A binder for this site on hydroxymethylglutaryl-CoA reductase from the Terrabacteria group faces mixed chemistry. Phenylalanine, leucine and isoleucine side chains lie beside a charged arginine and glycine-containing loops, so covering the nonpolar surface also means accommodating polar groups that would otherwise bond to water.

Target sequence: MPSFLLKRLYVKGSLRNNDDGFQLQLRNSLGSGYAREMLPLTLDGQEIPKENCSFVVEGKETRFTQVSPENPFTLALNRDTTLLVKGQTLSPGAHRIGIGFIVQGIGPLSFEVTDVLGDPV

Starting minibinder, 93 residues: GVTSTFNVSRRGDSKVFRYSNSDGVRLELELNSRKIVTLRASRGDKRDRFNFERSATGILLNIYRNYADALDVPEEERAEVMDRAKAWLRAQQ

Predicted structure:
Amino acid sequence: MPSFLLKRLYVKGSLRNNDDGFQLQLRNSLGSGYAREMLPLTLDGQEIPKENCSFVVEGKETRFTQVSPENPFTLALNRDTTLLVKGQTLSPGAHRIGIGFIVQGIGPLSFEVTDVLGDPV
Amino acid sequence: GVTSTFNVSRRGDSKVFRYSNSDGVRLELELNSRKIVTLRASRGDKRDRFNFERSATGILLNIYRNYADALDVPEEERAEVMDRAKAWLRAQQ
């Protein structure tokens, strides 16, 4: 079930096309933790294959498929994370993006945001 | 102003800590026999629920603090709300 609190992770206005796909930003204002699995993103209700999803923190790109309990994604407080999707760009207008991960000590967390596609990167 | 209540109780085998106030904010922690803490937060049509393993106290308290902020618990009460939640969790060890 989508959380009203988790939506605050999303950086409003950050949805944009890039060279071979699209991207959006999260900023963790909720607290530090470890995600032991990233769930596939969804676009307008459709699941995006996990192999087409990655994230960038401080210039380092990690594919969603590389995240595991032994190699977790660290949810650092007040750190920007760019989520990247390759293989499709978005049409103009509003889109719904579903975002989820499995956090140590909590379990699965997910939320959905709606934003209008901004100018390309 | 806003009036508030802290309640410590049991719900079957679960131990319960609840904050509520006259603005309609409710923040509840329920610890069950399997060491899962359920956080329930609501005000009006806003309602969330999180489950935490008991060992995840740090993450739980950060989420609890964010709910107090997001649901507009009066600023003068926020320290007490957090202090009482921490004390209750500690007492359950």
């Amino acid at each position: 079930m989508p959380s009203f609190l988790l939506k605050r992770l999303y950086v409003k206005g950050s949805l944009r096309n890039n060279d071979d796909g699209f991207q959006l930003q999260l900023r963790n204002s909720l607290g530090s933790g470890y995600a032991r699995e990233m769930l596939p993103l969804t676009l307008d209700g459709q699941e995006i294959p996990k192999e087409n999803c990655s994230f960038v923190v401080e210039g380092k790109e990690t594919r969603f498929t590389q995240v595991s309990p032994e190699n977790p994604f660290t949810l650092a407080l007040n750190r920007d994370t760019t989520l990247l999707v390759k293989g499709q760009t978005l049409s103009p207008g509003a889109h719904r993006i579903g975002i989820g991960f499995i956090v140590q000590g909590i379990g699965p967390l997910s939320f959905e945001v709606t934003d209008v596609l901004g100018d390309p990167v | 102003g806003v009036t508030s209540t802290f309640n410590v109780s049991r719900r079957g085998d679960s131990k319960v800590f609840r904050y509520s106030n006259s603005d309609g904010v409710r923040l509840e922690l329920e610890l069950n026999s399997r060491k899962i803490v359920t956080l329930r937060a609501s005000r009006g049509d806003k309602r969330d629920r999180f489950n935490f393993e008991r060992s995840a106290t740090g993450i739980l308290l950060n989420i609890y603090r964010n709910y107090a902020d997001a649901l507009d618990v009066p600023e003068e009460e926020r320290a007490e709300v957090m202090d009482r939640a921490k004390a209750w969790l500690r007492a359950q060890q």

The binder meets the site with its fifth strand, its first helix and the loop between them. All structures and binding outcomes here come from computation, and none has been measured. Each round mutates the current lead, initially the starting design. Residues belong to the binder unless labelled as the target's.

## Round 1: I59→A and Y67→N

Together, the helix mutations I59→A and Y67→N are predicted to destabilize the complex. In the current lead, I59 rests against target I106, while Y67 covers target F4 and L5. The variant cannot be placed reliably. Both mutations remove nonpolar surface, a plausible cause, but their effects cannot be separated.

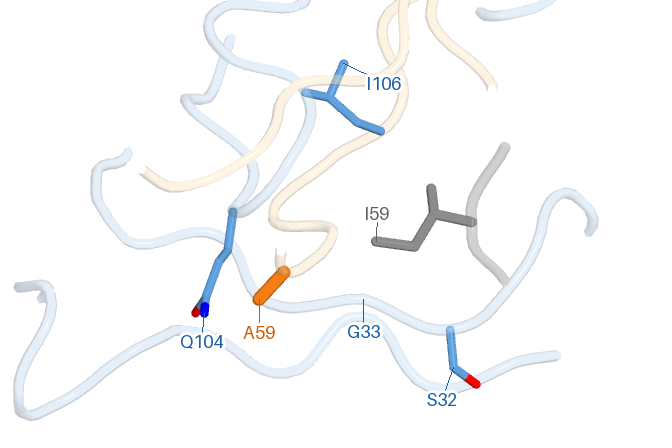
I59→A overlaid on the earlier pose, with the old side chain gray, the new one orange and target S32, G33, Q104 and I106 blue. Here and below, any dashes link polar atoms that lie close in one sampled model; the discussion ignores those that don't recur across predictions.

## Round 2: A70→D

With A70→D in the helix, predicted binding is weaker. A70 touches target R8, which already forms a salt bridge with D69. A second carboxylate might seem complementary, yet no dependable pose emerges. It may repel D69 or be costly to desolvate so close to the target.

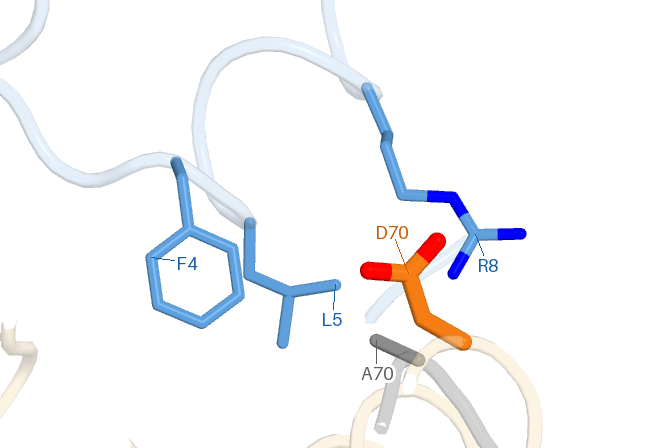
A70→D beside target F4, L5 and R8.

## Round 3: N62→Y

The helix mutation N62→Y is disfavored by the calculation. N62 lies against target G31, where the absence of a side chain allows a close approach to the backbone. Tyrosine may be too bulky here, although its own contacts remain uncertain.

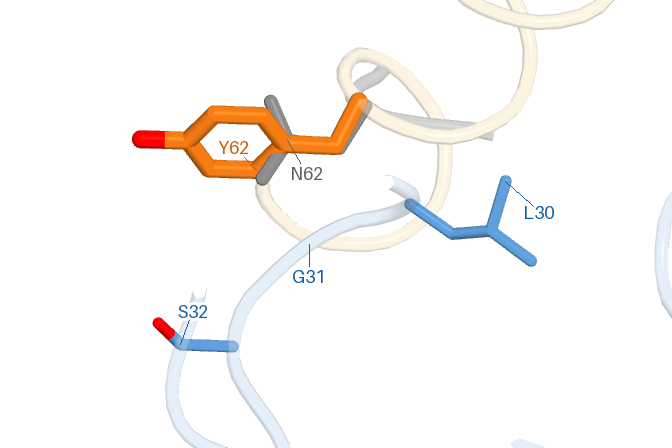
N62→Y with target L30, G31 and S32.

## Round 4: K46→Y

A variant carrying K46→Y on the fifth strand is predicted to bind more weakly. K46 leans on target F4, presumably through its flexible hydrocarbon chain, leaving the charge in water. A rigid ring may fit less readily, but the variant has no reliable pose to confirm this.

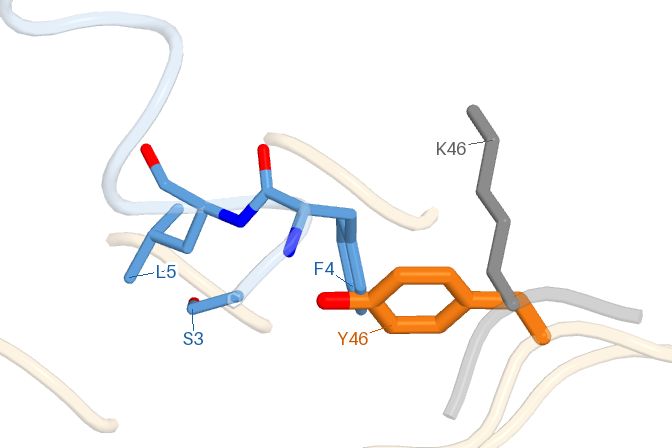
K46→Y overlaid on the earlier pose, near target S3, F4 and L5.

## Round 5: K46→I and F52→E

Combining K46→I and F52→E on the same strand weakens predicted binding. The original residues contact target F4 and I106, respectively, and the new arrangement is unresolved. Placing a carboxylate against the target's isoleucine is a likely penalty, though the branched residue at 46 could also contribute.

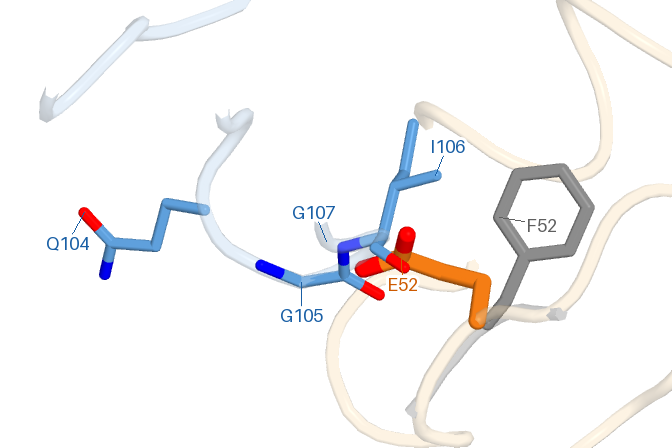
F52→E overlaid on the earlier pose, with target Q104 through G107.

## Round 6: R47→L and N51→E

The calculation disfavors the strand pair R47→L and N51→E. R47 only grazes target F4, and N51 is similarly peripheral to target G105 and I106. These marginal contacts do not explain why the variant lacks a well-defined pose. The starting design remains the current lead.

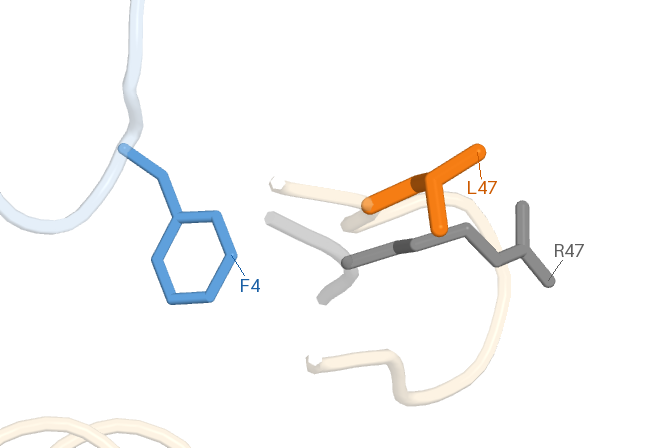
R47→L near target F4.

## Round 7: I59→Q and N62→D

Together, the helix mutations I59→Q and N62→D are predicted to stabilize the complex greatly, and both are carried forward. Q59 keeps the contact that isoleucine makes with target I106 and adds a hydrogen bond to the backbone of target Q104. D62, like asparagine, sits against target G31, while the unchanged I63 now reaches target L5.

Glutamine plausibly suits this boundary because its methylenes can meet nonpolar surface while its amide bonds to backbone. Aspartate adds charge while staying compact. Neither mutation is tested alone, so the gain belongs to the pair.

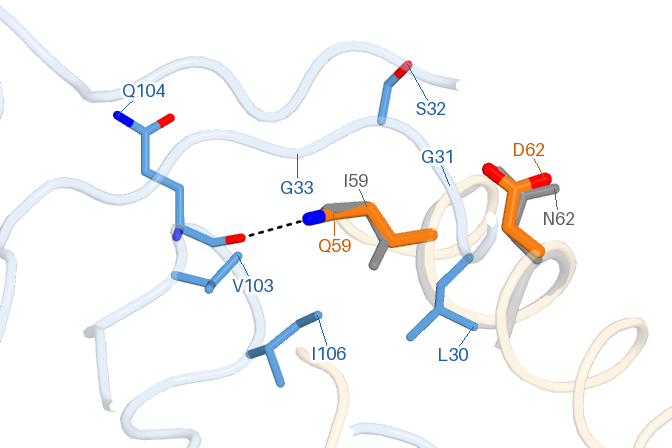
I59→Q and N62→D among target residues including G31, Q104 and I106.

## Round 8: E53→D and N66→M

With E53→D in the loop and N66→M in the helix, predicted binding is much weaker than for the current lead. E53 forms a backbone-to-backbone hydrogen bond with target G105. N66 contacts target L5 and L30 and bonds to the latter's backbone. The variant's placement is uncertain, but methionine has no amide to reproduce that bond, which may account for the loss.

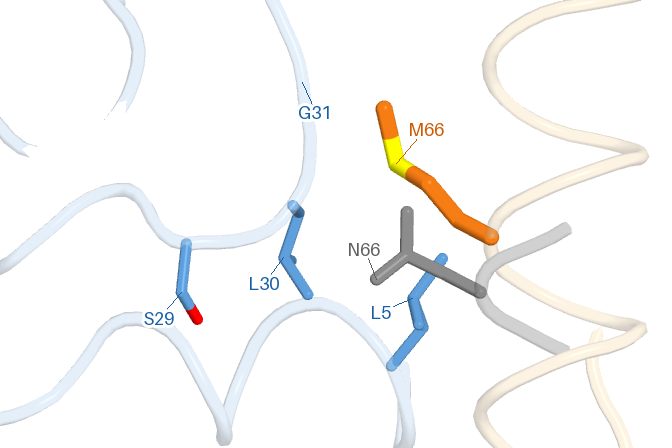
N66→M with target L5, S29, L30 and G31.

## Round 9: R10→E and Y67→R

The pair R10→E and Y67→R is strongly disfavored by the calculation. R10, on the first strand, has no persistent target contact, whereas Y67 lies on target F4 and L5. No trustworthy pose results. A charge against this hydrophobic patch is the likelier problem, though an indirect effect of position 10 cannot be excluded.

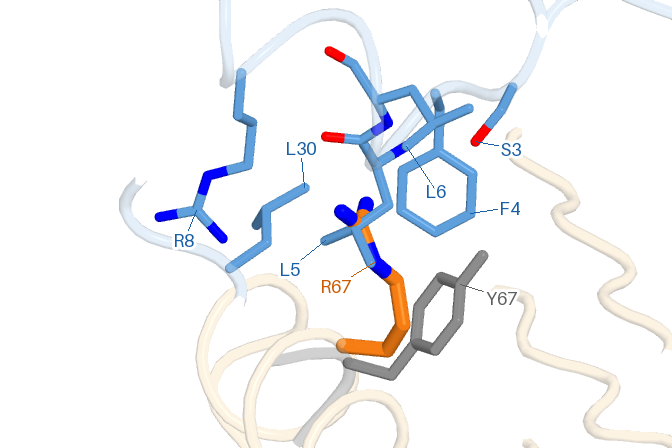
Y67→R overlaid on the earlier pose, among target residues including F4, L5 and R8.

## Round 10: D48→E

The strand mutation D48→E is predicted to destabilize the complex severely. D48 nestles against target S3 and F4, hydrogen bonding to target S3 and the backbone of target F4 and L5. This resembles a helix cap, in which a carboxylate satisfies free NH groups at the start of a helix. Glutamate keeps the charge but yields no reliable pose, suggesting that one extra methylene spoils the geometry.

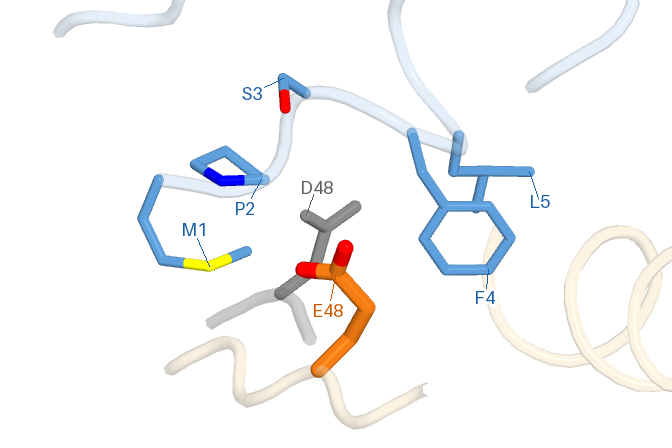
D48→E beside target M1 through L5.

## Round 11: K35→G

K35→G on the fourth strand leaves predicted binding about the same and is not retained. Neither lysine nor glycine consistently touches the target, as expected for a position outside the interface.

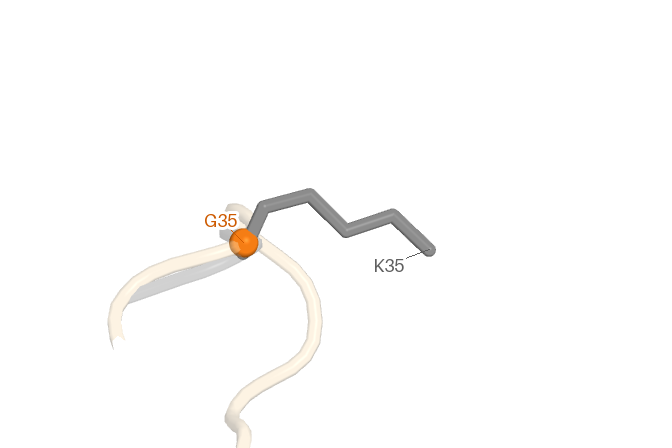
K35→G, with no target residue close enough to draw.

## Round 12: D48→S and D62→Y

The variant with D48→S and D62→Y is predicted to bind far more weakly. The aspartates engage target S3 through L5 and target G31, respectively, and their replacements cannot be located with confidence. Serine may be an inadequate helix cap, while tyrosine may crowd the target loop, as inferred in round 3.

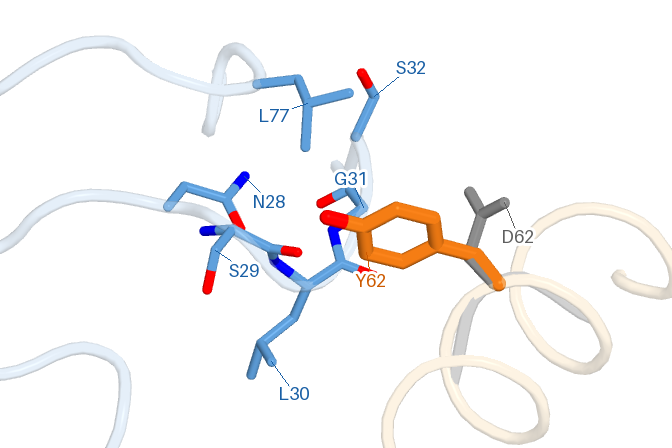
D62→Y overlaid on the earlier pose, with target N28 through S32 and L77.

## Round 13: Y67→L

The variant with Y67→L is predicted to bind far more tightly and becomes the current lead. Leucine contacts the same target residues as tyrosine, F4 and L5, so the partners alone do not explain the gain. A compact, wholly nonpolar side chain may fit better and has no hydroxyl to desolvate. That reading agrees with the disfavored pairs containing asparagine or arginine here.

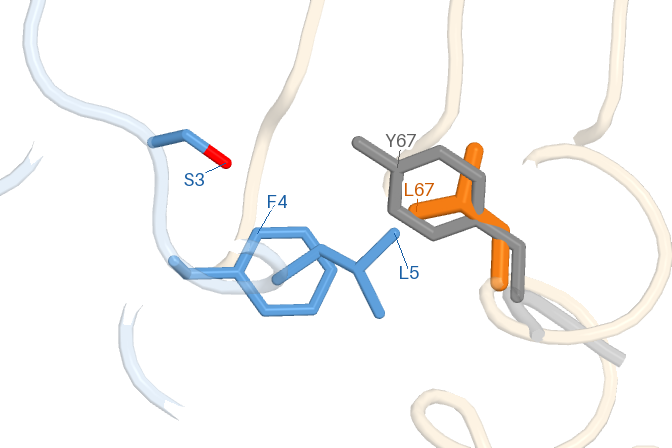
Y67→L with target S3, F4 and L5.

## Round 14: E53→D

On its own, the loop mutation E53→D makes no appreciable difference to predicted binding, and E53 stays. Both residues touch target G105 and bond to it through backbone atoms, which shortening the side chain preserves. This points to N66→M as the likely liability in round 8, although the current lead has since changed.

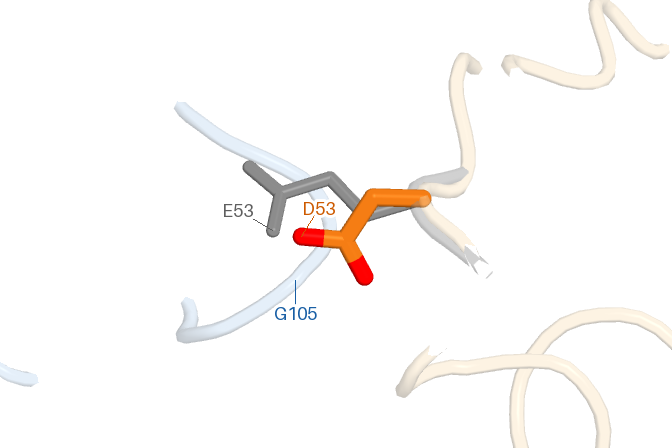
E53→D next to target G105.

## Round 15: K46→L and F52→L

Introducing K46→L and F52→L on the fifth strand makes predicted binding much weaker. The leucines still meet target F4 and I106, respectively. However, E53 and A56 lose their packing against target G105, and I63 leaves target L5. F50 gains contact with target L5, and the Q59 bond to target Q104 backbone, absent from the current lead, returns. The interface appears to shift, with gains that fail to offset its losses.

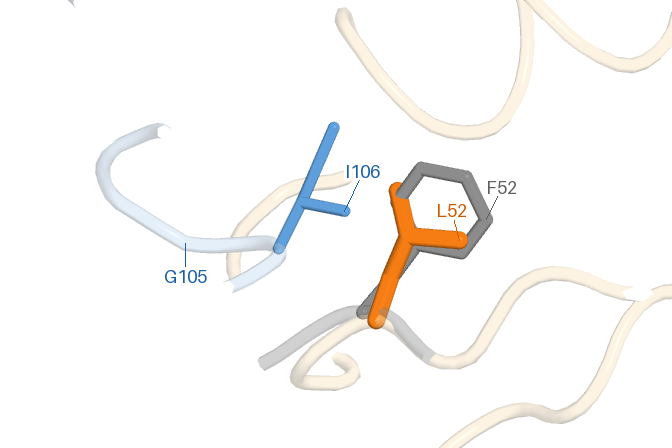
F52→L beside target G105 and I106.

## Round 16: K46→F

The calculation heavily disfavors K46→F. Lysine's contact with target F4 gives way to an uncertain binding arrangement. Together with round 4, this suggests that an aromatic ring fits poorly at this strand position, with or without a hydroxyl.

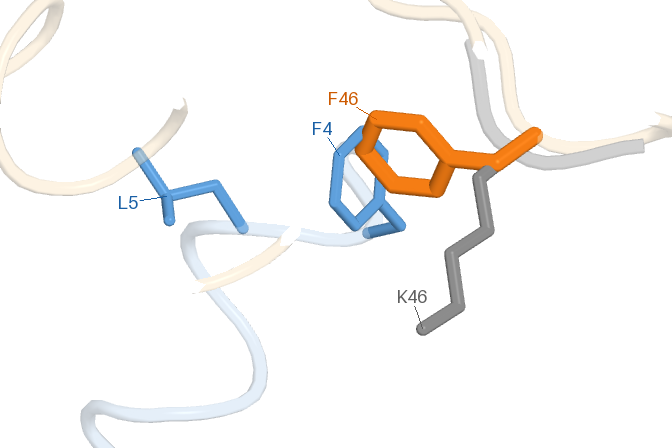
K46→F overlaid on the earlier pose, near target F4 and L5.

## Round 17: F52→I

F52→I is predicted to destabilize the complex greatly. Isoleucine still touches target I106, but A56 separates from target G105 and I63 from target L5. F50 and Q59 gain the same contacts as in round 15. Here position 52 alone produces a similar rearrangement, suggesting that the broad phenyl ring seats the binder in a way smaller aliphatic groups cannot.

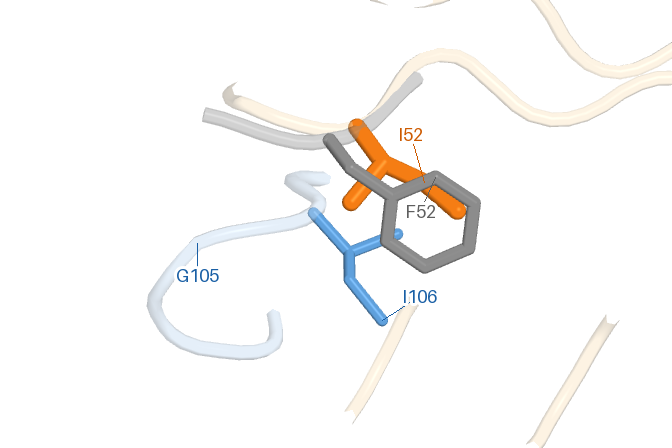
F52→I with target G105 and I106.

## Round 18: K46→V and D48→M

Predicted binding is far weaker with the strand mutations K46→V and D48→M. Both original residues contact target F4, and the variant has no dependable pose. Methionine cannot replace aspartate's hydrogen bonds to target S3 through L5, a probable cause given round 10, though valine may add to the penalty.

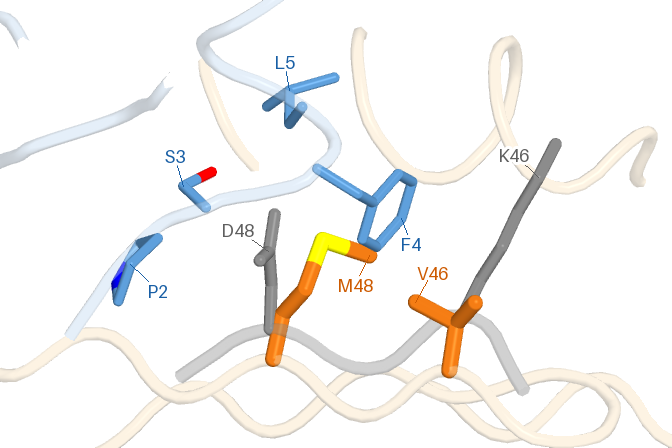
D48→M and K46→V overlaid on the earlier pose, with target P2 through L5.

## Final design and site preferences

The best design is that of round 13, carrying I59→Q, N62→D and Y67→L. It is predicted to bind far more tightly than the starting design.

Final sequence: GVTSTFNVSRRGDSKVFRYSNSDGVRLELELNSRKIVTLRASRGDKRDRFNFERSATGQLLDIYRNLADALDVPEEERAEVMDRAKAWLRAQQ

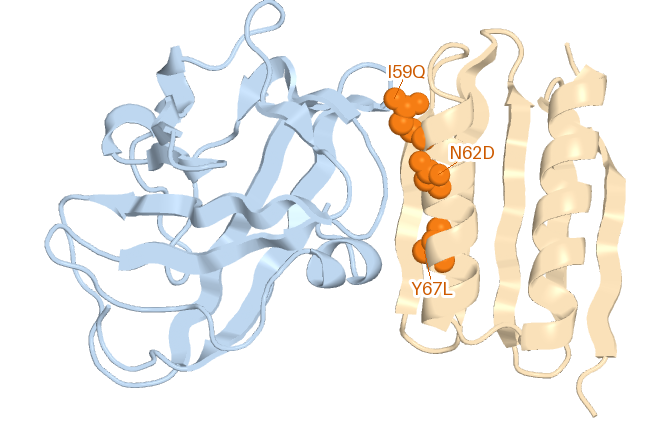
The whole final complex, with the target pale blue, the binder pale orange and side chains that differ from the start as orange spheres.

The predictions favor closely fitted nonpolar cover. Target F4 and L5 are covered by K46, I63, L67 and L71, with leucine strongly preferred to tyrosine at 67. Target I106 is better served by phenylalanine than isoleucine at 52. F50, against target L6 and L109, and D69, paired with target R8, also belong to the modelled interface but are untested.

At exposed target backbone, the predictions favor polar side chains of suitable reach: aspartate at 48, probably asparagine at 66, and glutamine at 59 together with aspartate at 62. Position 53 bonds through its backbone and accepts either acidic residue. They disfavor aromatic rings at 46, tyrosine at 62, a longer acid at 48 and aspartate at 70. On the less certain evidence of paired mutations, they also argue against charge at 52 and strongly polar side chains at 67.